# A minibinder against a Caldilineaceae phosphatase domain

The starting design is a helical, 65-residue minibinder. Its target is a phosphotyrosine protein phosphatase I domain-containing protein from a Caldilineaceae bacterium.

Target sequence: MNTVLFVCTANRCRSPVAEALLKKHIAASPRPNAGDPPHRAEAETTAAHASDSAWLVRSAGTWAHTGLTAHPHTQMAANALGLDLQHHRSCGVEDIRPLSFFRLILTMERGHKESLCFEFPEIADRVYQLSELIGHQYDVPDPIGRSLARHRTMIQQIDELITAGLPQLVTLATGYATQEMAGTIPT

Starting design: MSKKKSKSTYKKMYIEGFKKNGFTDEEYINKLWELTVSGGADLYTEEEFNEKLNKYIKRIKKRKQ

Backbone model:
Amino acid sequence: MNTVLFVCTANRCRSPVAEALLKKHIAASPRPNAGDPPHRAEAETTAAHASDSAWLVRSAGTWAHTGLTAHPHTQMAANALGLDLQHHRSCGVEDIRPLSFFRLILTMERGHKESLCFEFPEIADRVYQLSELIGHQYDVPDPIGRSLARHRTMIQQIDELITAGLPQLVTLATGYATQEMAGTIPT
Amino acid sequence: MSKKKSKSTYKKMYIEGFKKNGFTDEEYINKLWELTVSGGADLYTEEEFNEKLNKYIKRIKKRKQ
Repeated sequence: MNTVLFVCTANRCRSPVAEALLKKHIAASPRPNAGDPPHRAEAETTAAHASDSAWLVRSAGTWAHTGLTAHPHTQMAANALGLDLQHHRSCGVEDIRPLSFFRLILTMERGHKESLCFEFPEIADRVYQLSELIGHQYDVPDPIGRSLARHRTMIQQIDELITAGLPQLVTLATGYATQEMAGTIPT
Repeated sequence: MSKKKSKSTYKKMYIEGFKKNGFTDEEYINKLWELTVSGGADLYTEEEFNEKLNKYIKRIKKRKQ
């Protein structure tokens, strides 16, 4: 199972959006025909489906109240893009599951990564900042207390990072680069 | 009735709480503040913030033993 956790502060804006966007990308990436040799674009799509394993995508916060809805501005901006956050309920990283369950943990900011590594050193080797998926180390700014337009910008930035970083995300989440069972998968 | 404080007040509480509990790398504590708390700090009353901060510091102390 490919297990991914997105982390921000409150789990009401950024990380629920990232969760929904990755779920959308996974659902939109049909498996190519097994008999066809992959093209480069199909290889990237096939990398997004490189595992036959199910995906589990969740989100949590480093400083979250349990059970709050997505922020109203975030929900409005997400709805305009076809993302449905109405059933989201906030959860803390200490409550979501043992963090060792998640194969890949993606944070909105560098210090979310540092905070997780400080509190949970045992999972540090699987924690990445979202922009690291594309070789950068910049933050996704917190839109809390900002206009609806700032929430739209946040969603667009996350979508761009997930879209551009999807091959690396799949590599890290599936673990086929570190998989001990690599010899059991047909070539 | 509980009242909300400014982010700067909560930042002071956060830093002093960690320092009182033996965490002296203030630059690192400031980084933790920016990432864990600052974006949503003023959504809490002072009582809620202090309770959450104390619980957080206790978890970190336990894990660092």

The binder's third and fourth helices gather around the target's loop residue Trp63. Its second helix rests against the target helix bearing Phe118, while its arginines pair with target glutamates. All structures and effects here come from computer prediction, with nothing measured at the bench. Replaced residues are always the binder's.

## Leucine in place of Lys52

Lys52, on the fourth helix, lies against the target's Trp63 and hydrogen-bonds to the Ala64 backbone. The variant is predicted to bind more tightly and becomes the best design so far.

Leucine gives up that bond but touches both Trp63 and His65, and a nonpolar side chain probably suits these rings better. The binder's Gly39 also gains a backbone hydrogen bond to the target's Thr9.

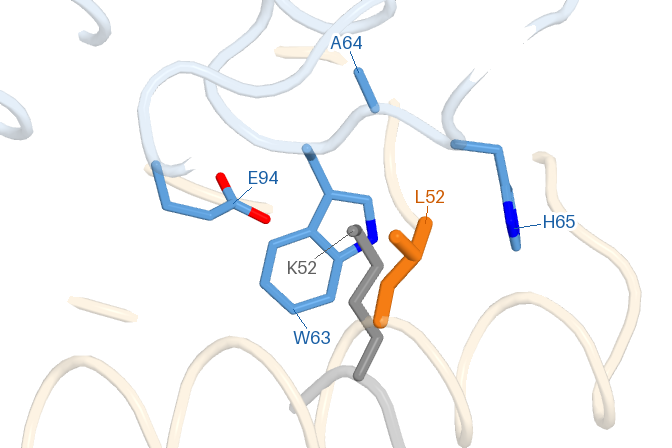
Leucine in place of Lys52 near Trp63, Ala64 and His65, with the old side chain gray, the new orange and target residues blue. In every panel, a dashed line is a polar contact in that particular model; the text follows the consensus of the predictions, so the two can differ.

## Asparagine in place of Arg63

The binder's Arg63 hydrogen-bonds to the target's Glu119 backbone, touches Phe120 and forms a salt bridge with Glu122. The variant is predicted to bind more weakly. Asparagine hydrogen-bonds to Glu119 but loses the other partners, which may be the cost in this setting.

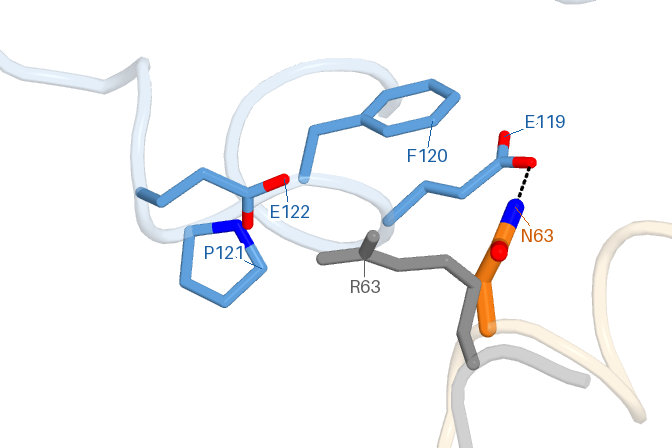
Asparagine in place of Arg63, with the target's Glu119, Phe120 and Glu122.

## Tyrosine in place of Leu53

Leu53, on the fourth helix, rests on the target's Trp63. Predicted binding weakens. Tyrosine only grazes Trp63, and the binder's Tyr44 loses its hydrogen bond there, suggesting that the larger ring disturbs the fit.

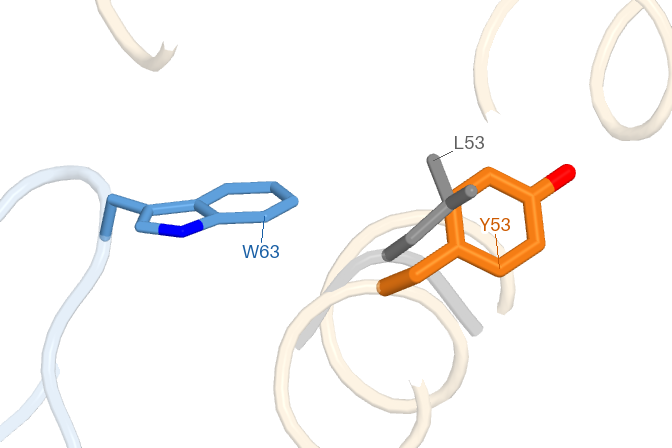
Tyrosine in place of Leu53, beside the target's Trp63.

## Phenylalanine in place of Tyr14, arginine in place of Tyr44, isoleucine in place of Phe49

All three original rings contact the target's Trp63, and Tyr44, in a loop, also bonds to its backbone. This variant is predicted to bind far more weakly, with no reliable placement on the target. Losing aromatic packing is a plausible cause.

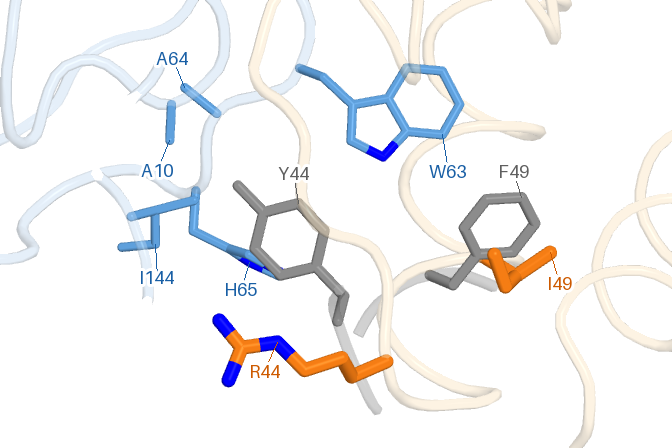
Arginine in place of Tyr44 and isoleucine in place of Phe49, overlaid on the earlier pose near the target's Trp63 and His65.

## Tyrosine in place of Ala41, tyrosine in place of Leu52, glutamine in place of Arg63

Ala41 and Leu52 touch the target's Trp63, while Arg63 pairs with its Glu122. Much weaker binding is predicted, and the pose is uncertain. The tyrosines may crowd the tryptophan, though no replacement can be singled out.

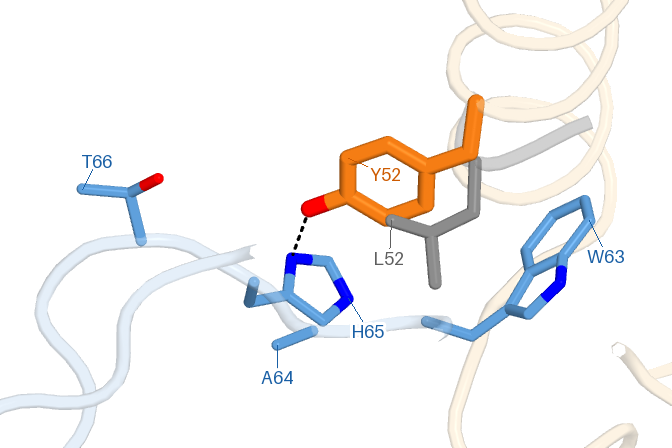
Tyrosine in place of Leu52, near the target's Trp63 and His65.

## Phenylalanine in place of Tyr44, phenylalanine in place of Leu52, arginine in place of Lys55

Tyr44 and Leu52 meet the target's Trp63 and His65; Lys55 forms salt bridges with its Glu94 and Asp95. The combination is predicted to bind more weakly. Phe52 keeps its contacts, but Phe44 lacks tyrosine's hydrogen-bonding hydroxyl and Arg55 makes neither bridge. Either loss could contribute.

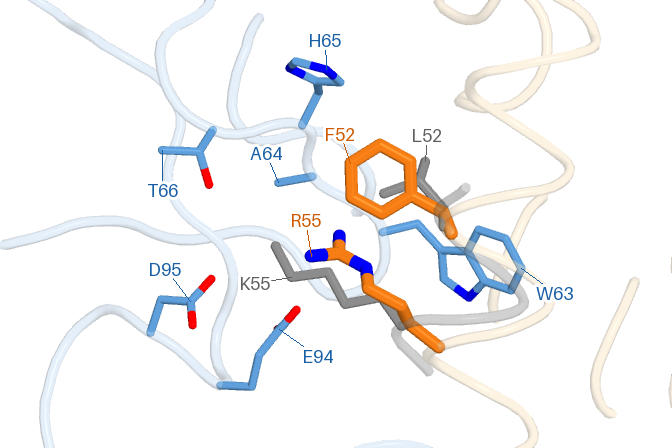
Phenylalanine in place of Leu52 and arginine in place of Lys55, with the target's Trp63, His65, Glu94 and Asp95.

## Isoleucine in place of Val37

Val37, on the third helix, has no consistent target contact in the best design so far. The variant is expected to bind more weakly. Isoleucine reaches the target's Trp63, but the binder's Gly39 and Ala41 lose their contacts, so the added bulk may shift this helix.

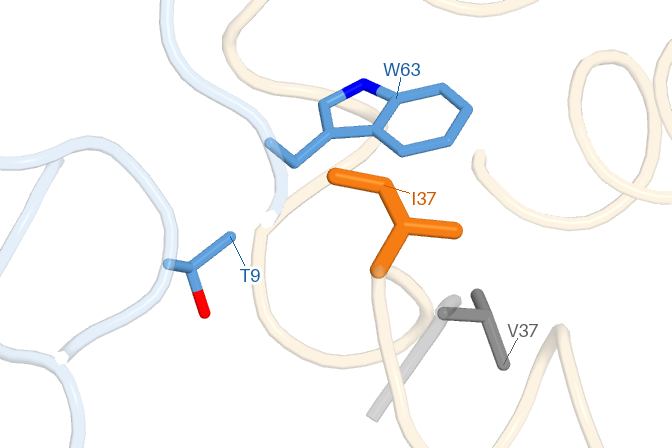
Isoleucine in place of Val37, with the target's Thr9 and Trp63.

## Leucine in place of Lys31, isoleucine in place of Leu32, isoleucine in place of Leu53

Lys31 brushes the target's Glu114, Leu32 rests on its Phe118, and Leu53 on its Trp63. Predicted binding is weaker, and no dependable pose emerges to explain it. Isoleucine, branched near the backbone, may suit these helices less well.

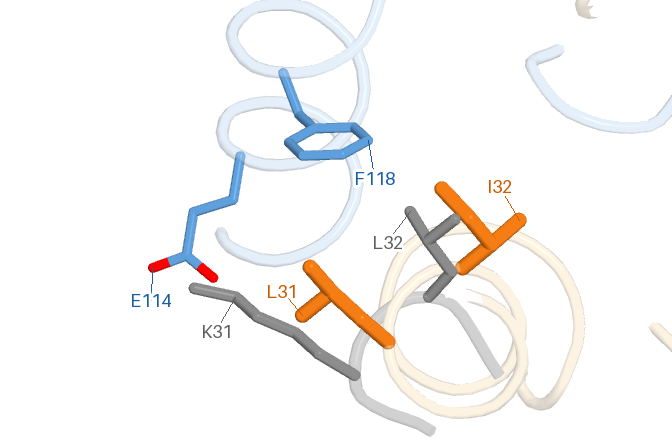
Leucine in place of Lys31 and isoleucine in place of Leu32, near the target's Glu114 and Phe118.

## Threonine in place of Glu51, phenylalanine in place of Arg59, methionine in place of Ile60

Along the fourth helix, Glu51 touches the target's His65, Arg59 bridges its Glu94 and Glu119, and Ile60 meets Glu119. Predicted binding is essentially unchanged, and the replacements are not kept. Thr51 and Met60 retain those partners. Phe59 lies against the target's Glu94 and Phe120, perhaps offsetting the lost salt bridges.

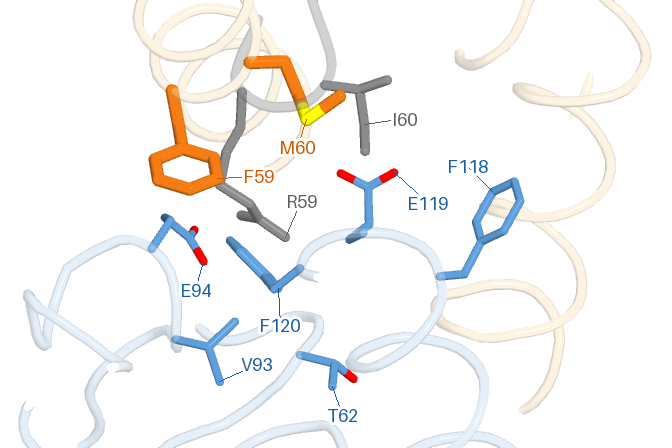
Phenylalanine in place of Arg59 and methionine in place of Ile60, with the target's Glu94, Glu119 and Phe120.

## Valine in place of Ala41, aspartate in place of Tyr56, histidine in place of Arg63

Ala41 and Tyr56 contact the target's Trp63, and Arg63 reaches its Glu119, Phe120 and Glu122. The variant is predicted to bind much more weakly and has no trustworthy pose. Aspartate may contribute by removing a ring and adding negative charge near an acidic surface.

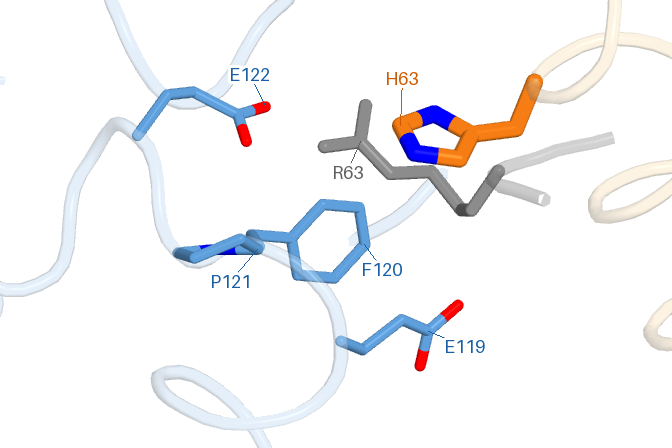
Histidine in place of Arg63, near the target's Glu119, Phe120 and Glu122.

## Phenylalanine in place of Tyr28, arginine in place of Gly39, phenylalanine in place of Leu52

Tyr28 meets the target's Phe118, Gly39 bonds to its Thr9, and Leu52 spans its Trp63 and His65. The prediction is for weaker binding. Phe28 keeps its contact and Arg39 finds a salt bridge with the target's Glu109, but several Trp63 contacts vanish and Phe52 misses His65. The lost packing may outweigh the bridge.

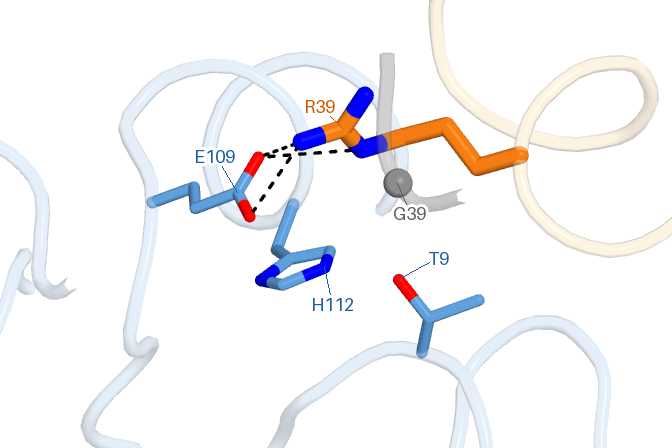
Arginine in place of Gly39, with the target's Thr9, Glu109 and His112.

## Serine in place of Thr36, phenylalanine in place of Tyr44, glutamate in place of Leu52

All three original residues touch the target's Trp63. Predicted binding falls steeply, leaving the pose unresolved. Putting a charge against the tryptophan while removing Tyr44's hydroxyl could be responsible.

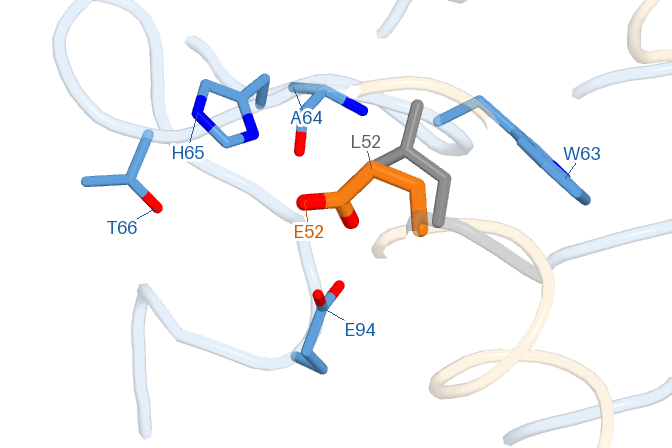
Glutamate in place of Leu52, near the target's Trp63, His65 and Glu94.

## Serine in place of Asn50, glutamine in place of Leu52, arginine in place of Ile60

Asn50 has no lasting target contact, Leu52 meets the target's Trp63 and His65, and Ile60 its Glu119. This variant is predicted to bind more weakly. Arg60 gains a salt bridge to Glu119, while Gln52 trades His65 for the target's Ala64 backbone. That resembles the original lysine and may share its drawback.

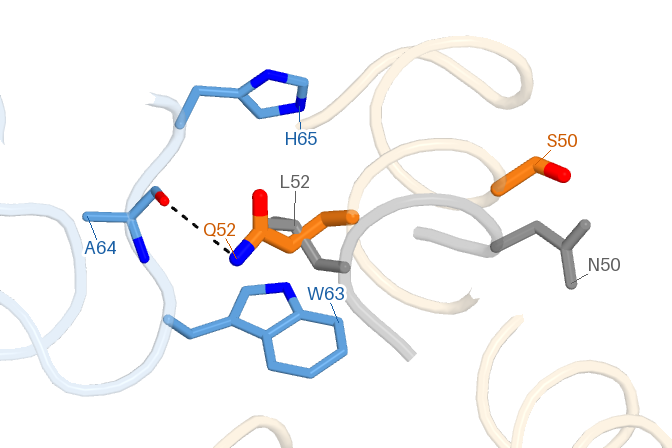
Serine in place of Asn50 and glutamine in place of Leu52, with the target's Trp63, Ala64 and His65.

## Leucine in place of Glu51, glutamate in place of Tyr56, lysine in place of Arg59

Glu51 touches the target's His65, Tyr56 its Trp63, and Arg59 its Glu94 and Glu119. Far weaker binding is predicted, without a credible pose. An acid at position 56 is again a suspect, although it is never tested alone.

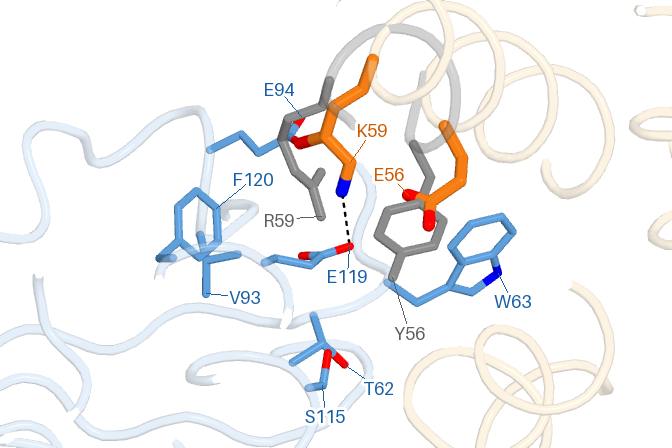
Glutamate in place of Tyr56 and lysine in place of Arg59, near the target's Trp63, Glu94 and Glu119.

## Alanine in place of Leu52

Leu52 covers the target's Trp63 and His65. With this single replacement, the binder is predicted to bind far more weakly and cannot be placed reliably. Alanine is presumably too short to fill the space between the rings.

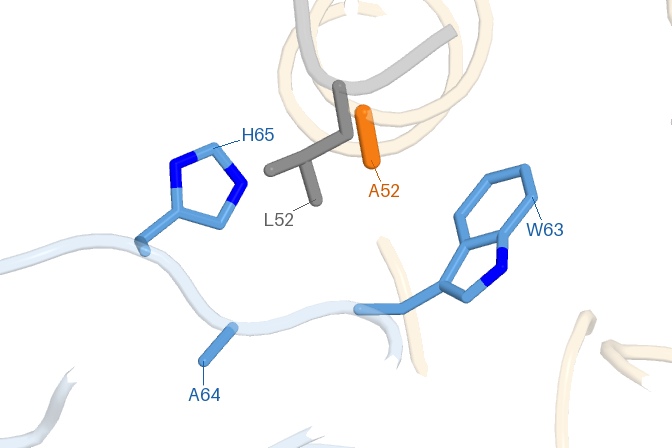
Alanine in place of Leu52, beside the target's Trp63 and His65.

## Serine in place of Gly39, alanine in place of Gly40, asparagine in place of Arg63

On the third helix, Gly39 bonds to the target's Thr9 and Gly40 has no regular partner. Arg63 pairs with the target's Glu122. The variant is predicted to bind far more tightly and becomes the best design so far.

Ser39 loses the Thr9 bond, but the binder's Leu43 now touches that residue, and Ala40 and Val37 meet the target's Trp63. Asn63 hydrogen-bonds to the target's Glu119 and touches Phe120. Since asparagine alone weakened predicted binding, the gain appears to need one or both glycine replacements, which may steady the helix.

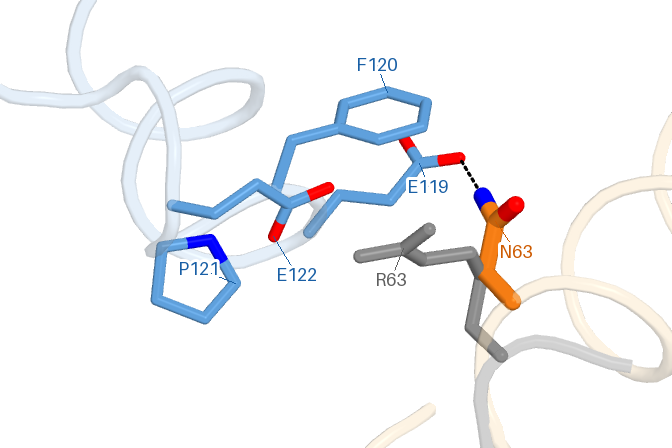
Asparagine in place of Arg63, shown with the target's Glu119, Phe120 and Glu122.

## Glutamine in place of Arg59

Arg59 now hydrogen-bonds to the target's Thr62 backbone, touches Val93 and bridges Glu94 and Glu119. Predicted binding becomes much weaker, and the pose is uncertain. Glutamine probably offers neither arginine's charge nor the broad packing face of phenylalanine, tolerated earlier in a different combination.

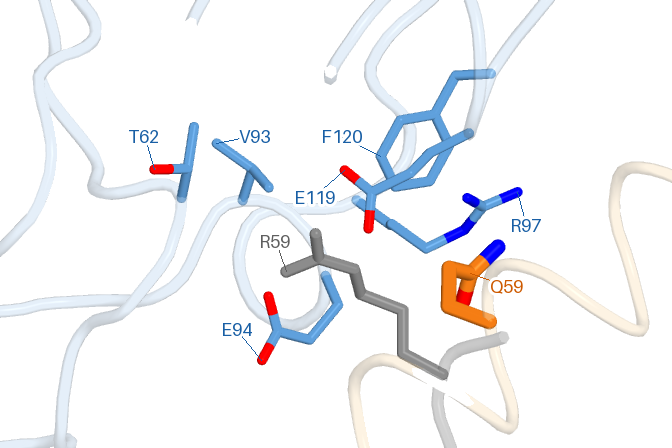
Glutamine in place of Arg59, near the target's Thr62, Glu94 and Glu119.

## The final design and what the target favors

The best design overall carries Ser39, Ala40, Leu52 and Asn63. It has a confidently modelled interface and is predicted to bind far more tightly than the start.

Final design: MSKKKSKSTYKKMYIEGFKKNGFTDEEYINKLWELTVSSAADLYTEEEFNELLNKYIKRIKKNKQ

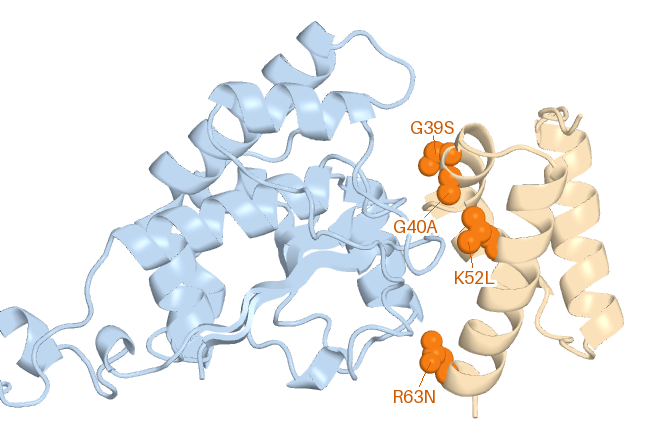
The final complex, with the target pale blue, the binder pale orange and side chains that differ from the start as orange spheres.

The predictions favor a close-fitting, largely nonpolar cradle for the target's Trp63: aromatic rings at binder positions 44, 49 and 56, leucines at 52 and 53, and small side chains at 37 and 40. Tyr44 adds a hydrogen bond to the target backbone. The binder's Tyr28, Leu32 and Leu35 cover a second patch at the target's Phe118.

Beside these patches, the binder's Lys55 and Arg59 complement the target's Glu94, Asp95 and Glu119. Serine and alanine at 39 and 40 are favored as a set with Asn63.

The predictions argue against alanine or lysine at 52, extra bulk at 37 or 53, glutamine at 59, and asparagine at 63 on its own. Acids at 52 or 56 and removal of Tyr44's hydroxyl also look unfavorable, though that evidence comes only from combined replacements.